# Designing a nanobody against flagellar FliJ

The target is the flagellar protein FliJ from Ruthenibacterium, possibly just one domain of it: MKKFEFSLQKMQRYKQQILDKEKALLAALQNKRDRIQNQIAGLEAFLVEQSHELQARQAKGMSAAELAGHNFIVQNTRTRLEDLRLELLNAEKELEEQRKIVMQASQEVKSIDKLEEKQLEEYQLEASRAENEERMEMLTMTK

The starting design is a 113-residue nanobody (VHH): QVQLQESGGGLVQAGGSLRLSCAASGNILRLYGLGWYRQAPGKEREFVAAINTGGNTNYADSVKGRFTISRDNAKNTVYLQMNSLKPEDTAVYYCASADGLYWGQGTQVTVSS

Folding the sequences together gives this model.
């Protein structure tokens, strides 16, 4: 009895390699999105701290030059936050697009894996029938 | 433009609880950290709590352990759960973006003894 061979084994390996590659890219895009989120969080925390420092300094008396310096820092930080928010939006769009690519590649791997399951089941059924036929032929020959 | 609308304020007895809500326009919760500030009569506005775009939270020392900030991105809403309320928590509570650009109109919280 011949061994089981999946007729599309090379295609199956290729589809799995594609899925693995697309999953690696997905992970890289997730890391990029997380880094941008952390940068935004850091600048937002900085602005919260600056608000507290402004209140404390105003209670002690604050010059016009000091206030202008504070406002300059805050406005520059807000400008950088706007840029980072655009980067986050783009990173999330890339991530969502890559999730769809991974889902499609995963479905293709599942489809070819199901074909392998069917061929293996057919092989096992055929092997069982051949074994039973041999047993029945041997029984009829002896009598 | 970002629009923020607070709700859930009211009168509550000391030791009680309230939950404030901040409904935001559009999909801004993915892009903006939001927070809560409060201002009592005759006092400066003070920071209460914030939640960033990644979900990390920060609290003023005076409210740690009693207040919990959370977000629901599907509803585009940030919540402030206030437990074990004290008369000194009496204030107008404002929802704001963490960068200080956008503010709600405020909701009054009054804690009676």
């Amino acid at each position: 009895m011949k061994k089981f061979e999946f007729s599309l084994q090379k295609m199956q390996r290729y589809k799995q390699q594609i899925l693995d590659k697309e999953k690696a890219l997905l992970a890289a895009l997730q890391n990029k999105r997380d880094r941008i989120q952390n940068q935004i969080a850091g600048l937002e925390a900085f602005l919260v701290e600056q608000s507290h420092e402004l209140q404390a300094r105003q209670a002690k008396g604050m010059s016009a030059a000091e206030l202008a310096g504070h406002n300059f820092i805050v406005q520059n930080t807000r400008t950088r936050l706007e840029d980072l928010r655009l980067e986050l939006l783009n990173a999330e769009k890339e991530l969502e697009e890559q999730r769809k690519i991974v889902m499609q590649a995963s479905q293709e791997v599942k489809s070819i894996d199901k074909l392998e399951e069917k061929q293996l089941e057919e092989y096992q059924l055929e092997a069982s029938r051949a074994e039973n036929e041999e047993r029945m032929e041997m029984l009829t020959m002896t009598k | 433009q970002v629009q923020l609308q607070e709700s859930g304020g009211g009168l509550v007895q000391a030791g009680g609880s309230l939950r404030l809500s901040c409904a935001a326009s559009g999909n801004i919760l993915r892009l903006y950290g939001l927070g809560w500030y409060r201002q009592a009569p005759g006092k400066e506005r003070e920071f209460v709590a914030a939640i960033n775009t990644g979900g990390n939270t920060n609290y003023a020392d005076s409210v740690k352990g009693r207040f919990t900030i959370s977000r629901d991105n599907a509803k585009n809403t940030v919540y402030l759960q206030m437990n074990s309320l004290k008369p000194e928590d009496t204030a107008v509570y404002y929802c704001a973006s963490a960068d200080g650009l956008y503010w709600g109109q405020g909701t009054q919280v009054t804690v009676s003894s």

Residues are numbered sequentially along each chain, not by an antibody scheme. Every structure and binding outcome here is a computed prediction, and nothing has been measured.

The nanobody lies against a helical surface of the target. In CDR1, L31 and Y32 rest on target R85, with L31 also touching L88 and hydrogen bonding to R85 through backbone. G33 makes a backbone hydrogen bond to target E44, and N52 in CDR2 sits against target A41.

In CDR3, A98 touches target E44 and L101 touches target R78, while D99 has a salt bridge to R85 and a backbone hydrogen bond to R78. Framework R45 adds a backbone hydrogen bond to target Q55.

All mutations are in the nanobody. Each variant is built on and compared with the current lead, the best design so far.

## 1. R30->S + L31->I + Y32->N + A98->G

The modelled interface deteriorates. No reliable pose emerges, so the new contacts are unknown. The mutations alter both CDR1 side chains resting on target R85, remove the methyl group against E44, and shorten R30, which only grazes L88, L89 and E92. Lost packing is a plausible cause, but no single mutation can be blamed.

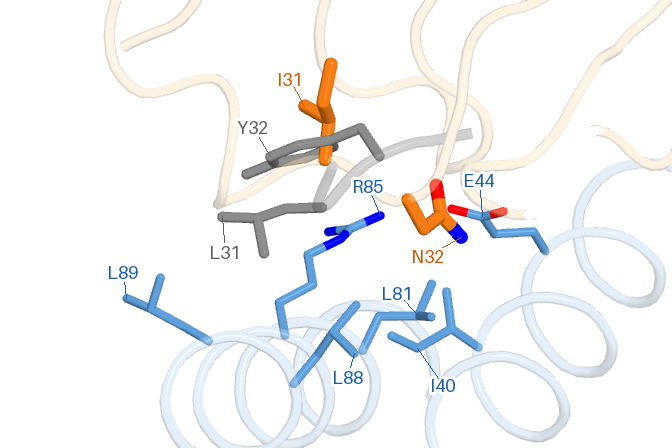
Y32->N and L31->I overlaid on the earlier pose near target R85 and L88, with old side chains gray, new ones orange and target residues blue. Here and below, any dashes link polar atoms that lie close in one sampled model; the discussion ignores those that don't recur across predictions.

## 2. L101->V

This mutation improves the modelled interface. Valine in CDR3 packs against target R78, just as leucine does, so the contacts leave the gain unexplained. The shorter, more rigid side chain may fit better beside the arginine. V101 joins the current lead.

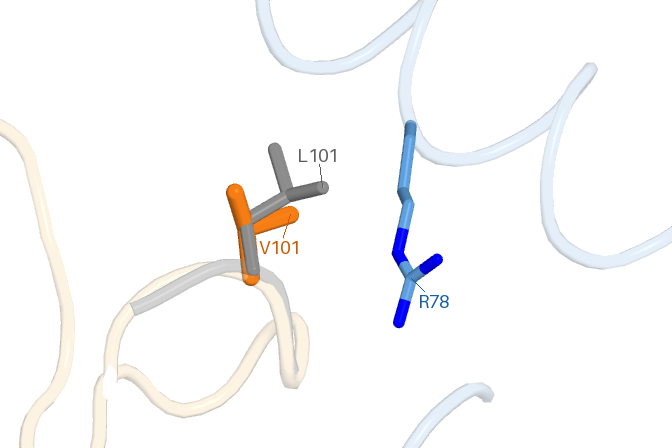
L101->V beside target R78.

## 3. R30->Q + L31->I + G100->S + V101->P

Here the modelled interface deteriorates sharply, and the binder's placement becomes uncertain. In the current lead, L31 covers target R85, L88 and L89, V101 leans on R78, and R30 and G100 are peripheral. Isoleucine branches closer to the backbone than leucine, while proline and the loss of glycine both restrict CDR3. Any of these could disturb the fit.

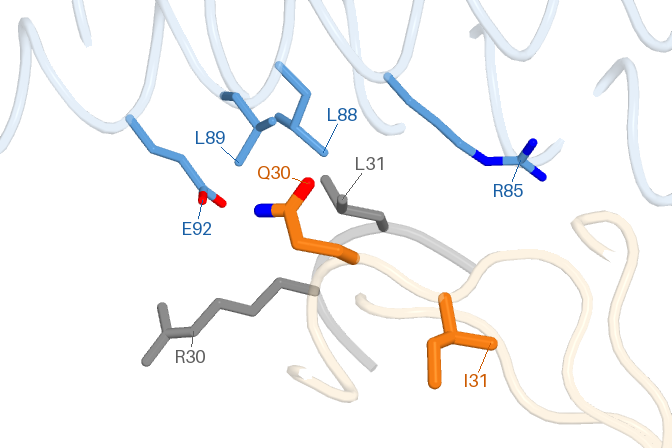
L31->I and R30->Q overlaid on the earlier pose near target R85, L88, L89 and E92.

## 4. G33->A

A large deterioration of the modelled interface follows. G33 in CDR1 makes a backbone hydrogen bond to target E44, and with alanine there is no dependable pose. The added methyl group probably crowds this close approach or disfavors a backbone shape that glycine allows.

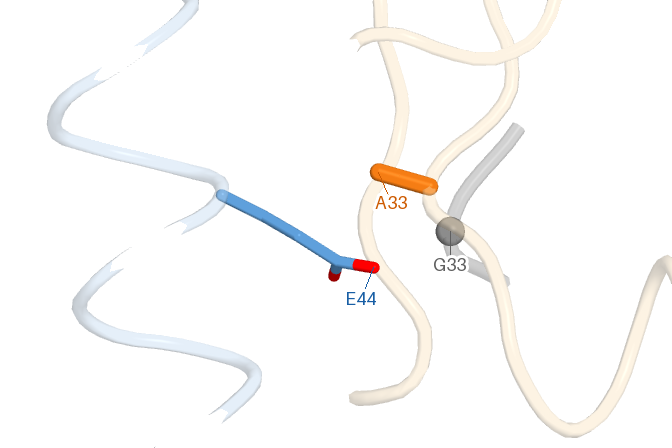
G33->A near target E44.

## 5. V101->E

The modelled interface is essentially unchanged. Glutamate keeps the packing on target R78 and adds a salt bridge to it. Elsewhere, the framework loses the R45 bond to target Q55 and the F47 contact with target V48, which may cancel the benefit. The current lead keeps V101.

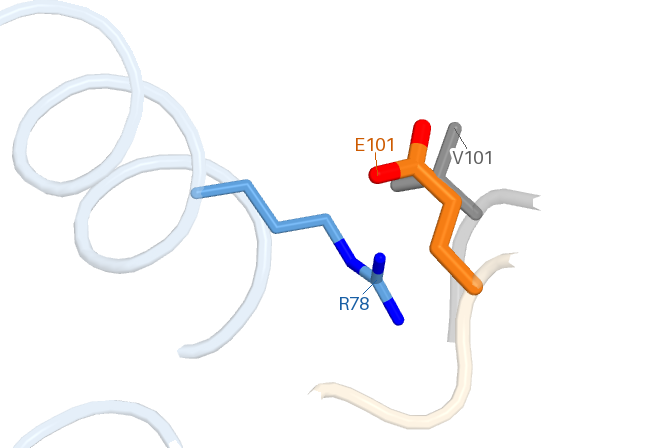
V101->E beside target R78.

## 6. L34->M + T53->S + N58->A + V101->L

Together these make the modelled interface deteriorate greatly, leaving no trustworthy pose. Before mutation, L34 in CDR1 and N58 in CDR2 have no stable target contact, and T53 only brushes target Q37. Restoring L101 undoes an earlier gain, but the contacts do not account for so large a drop. An indirect effect on loop shape is possible.

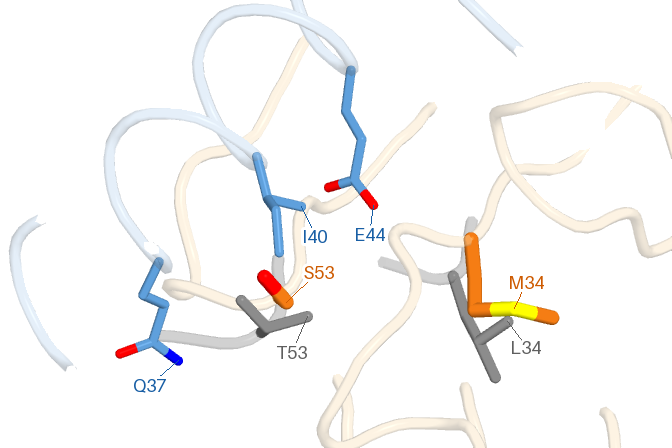
T53->S and L34->M, shown with target Q37, I40 and E44.

## 7. N52->L + T53->E + A98->K + G100->R

The modelled interface deteriorates severely. With no credible pose, we can reason only from the current lead. Glutamate at 53 could be repelled by target E44, and arginine at 100 by target R78. Lysine may be too long for the spot where A98 meets E44. The effect of leucine beside target A41 cannot be separated from these.

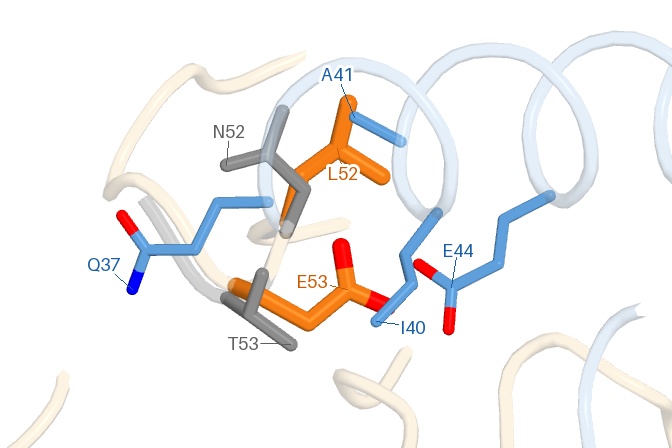
T53->E and N52->L overlaid on the earlier pose near target Q37, A41 and E44.

## 8. Y32->F

With this mutation the modelled interface deteriorates. Phenylalanine keeps the ring that Y32 lays against target R85, yet the pose is no longer well defined. Only the hydroxyl is missing, which suggests that it matters, although the current lead shows no steady hydrogen bond from it.

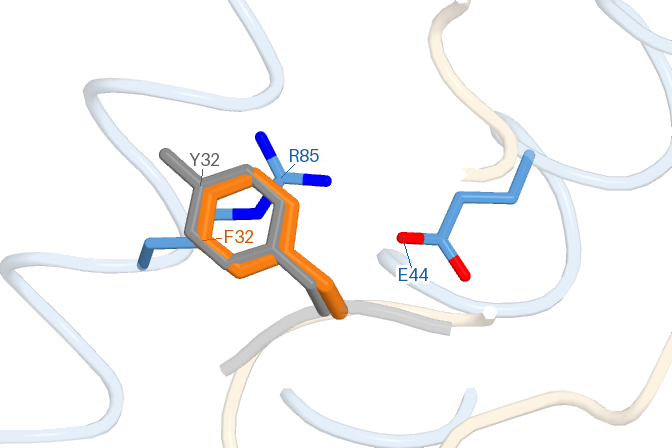
Y32->F, shown with target E44 and R85.

## 9. Y32->D

The modelled interface suffers a steep deterioration, and no convincing pose remains. Aspartate could in principle pair with target R85, but it is short and lacks tyrosine's broad face for packing on arginine. Complementary charge appears to be a poor substitute for shape here.

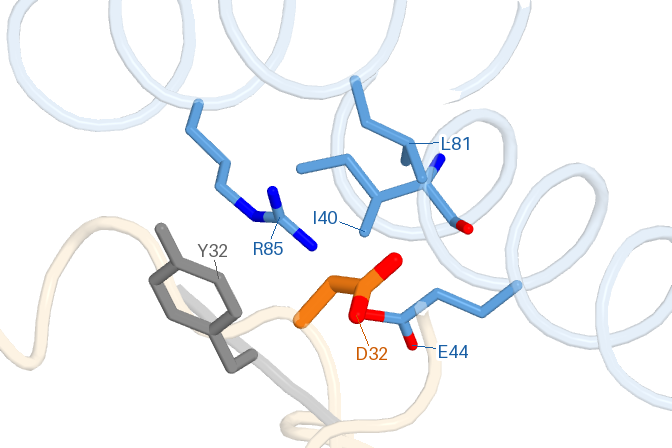
Y32->D overlaid on the earlier pose near target E44, L81 and R85.

## 10. G33->S + N52->Y + A98->K + D99->E

This combination makes the modelled interface deteriorate drastically, and the binder cannot be placed reliably. All four side chains grow at established contacts: G33 and A98 at target E44, N52 at A41, and D99 at R78 and R85. Crowding is a reasonable guess. Given variant 4, losing G33 might be enough by itself.

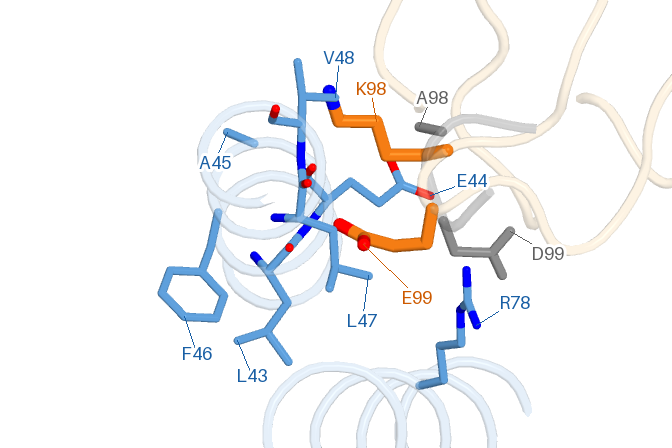
D99->E and A98->K overlaid on the earlier pose near target E44, L47 and R78.

## 11. N52->I

The modelled interface improves greatly. Where asparagine touches only target A41, isoleucine packs on A41, E44 and A45, and neighboring T53 gains a hydrogen bond to E44. Two alanines and the carbon chain of a glutamate offer a shallow nonpolar patch, which probably suits a hydrophobic side chain better than an amide. I52 is carried forward.

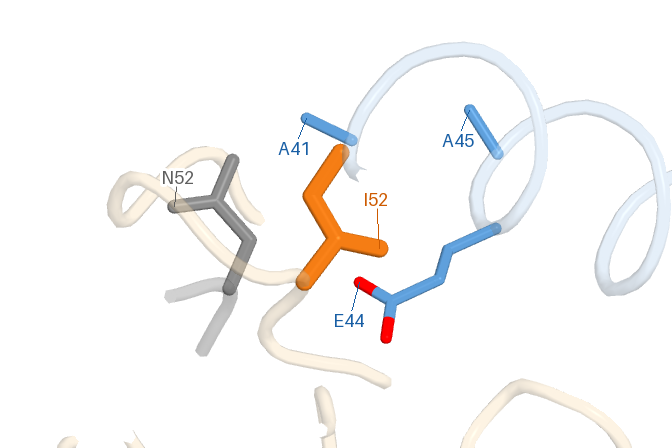
N52->I beside target A41, E44 and A45.

## 12. Y32->N

This time the modelled interface deteriorates heavily. In the current lead, Y32 both packs on target R85 and hydrogen bonds to target E82, whereas asparagine yields no settled pose. Taken with phenylalanine and aspartate, this suggests that the position needs both the ring and the hydroxyl at its tip.

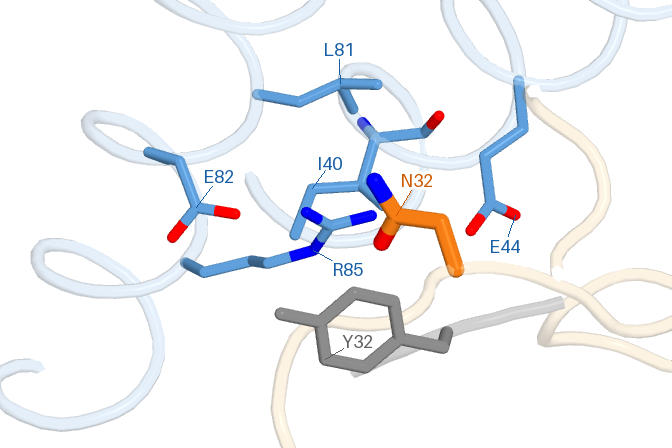
Y32->N overlaid on the earlier pose near target E82 and R85.

## 13. I52->V + T53->S + G54->N + N58->I

These CDR2 mutations improve the modelled interface. V52 keeps target A41 and E44 but gives up A45. I58 now packs on A45 and V48, where asparagine only skims V48 and H52. S53 loses threonine's packing on Q37 and I40, retains the hydrogen bonds to E44, and adds a backbone bond to Q37.

Position 54, previously without a steady contact, now packs on target Q37 and A41 and hydrogen bonds to N38. In CDR1, R30 gains a backbone bond to target Q37 but also nears the like-charged R33. Broader coverage of the helix plausibly explains the gain, though credit belongs to the set. All four enter the current lead.

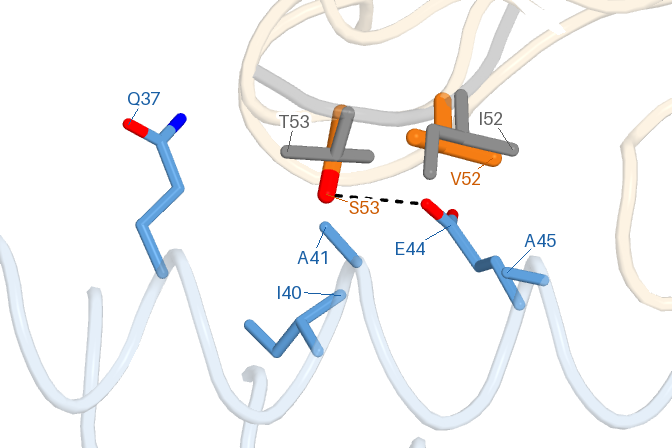
T53->S and I52->V beside target Q37, A41, E44 and A45.

## 14. D99->I

The result is a major deterioration of the modelled interface. D99 has a salt bridge to target R85 and a backbone bond to R78, despite lying near the negative E82. Isoleucine instead packs on target L43 and T77 in a shifted pose, and the contacts of N54 with Q37, A98 with E44 and V101 with R78 disappear. The aspartate seems to hold the binder in register.

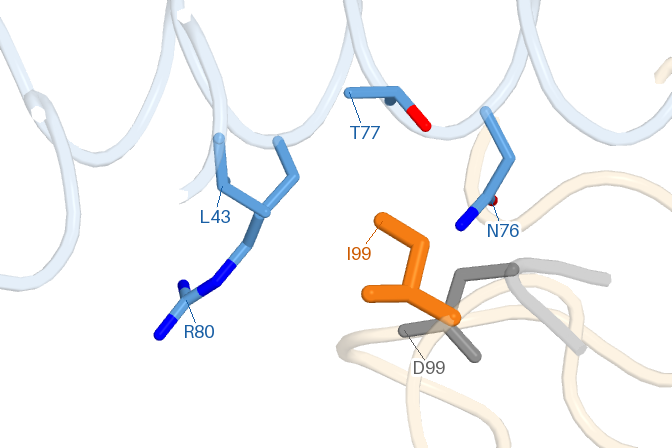
D99->I near target L43 and T77, with the old binder overlaid on the new pose.

## 15. G100->E

The modelled interface holds roughly steady. Glycine at this CDR3 position scarcely touches target R78, while glutamate reaches target S51 with a hydrogen bond. That bond may only repay the cost of ordering and desolvating a long charged side chain. G100 stays.

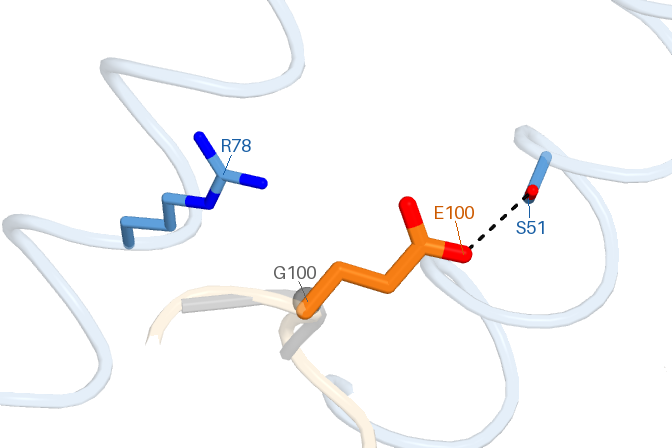
G100->E, shown with target S51 and R78.

## What this target wants from a binder

The best design overall is variant 13: QVQLQESGGGLVQAGGSLRLSCAASGNILRLYGLGWYRQAPGKEREFVAAIVSNGNTIYADSVKGRFTISRDNAKNTVYLQMNSLKPEDTAVYYCASADGVYWGQGTQVTVSS

It differs from the start by N52->V + T53->S + G54->N + N58->I + L101->V. Its modelled interface is greatly improved and is predicted with confidence.

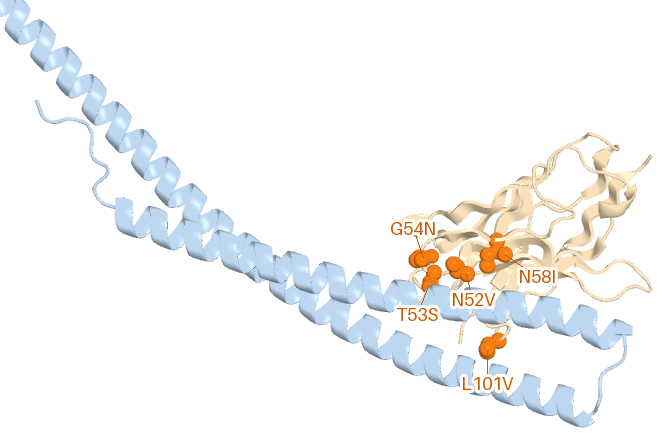
The final complex, with the target pale blue, the binder pale orange and side chains that differ from the start as orange spheres.

Around target R85, the predictions favor keeping the binder's original contacts: tyrosine at 32 for packing and a hydrogen bond to E82, and aspartate at 99 for the salt bridge. L31 adds nonpolar contact with L88 and L89. At target E44, they favor glycine at 33 and are consistent with a small residue at 98. Positions 31 and 98 are never mutated alone, so their requirements are less certain.

Along target Q37 to V48, the predictions favor a branched hydrophobic residue at binder position 52. As a group, they also favor a hydroxyl at 53, an amide at 54 and a hydrophobic side chain at 58. Beside target R78, valine at 101 is preferred to leucine, and glutamate at 100 or 101 is tolerated without a net gain.

The predictions argue against adding a side chain at 33, stripping the ring or hydroxyl from 32, or replacing the charge at 99 with a hydrophobic group.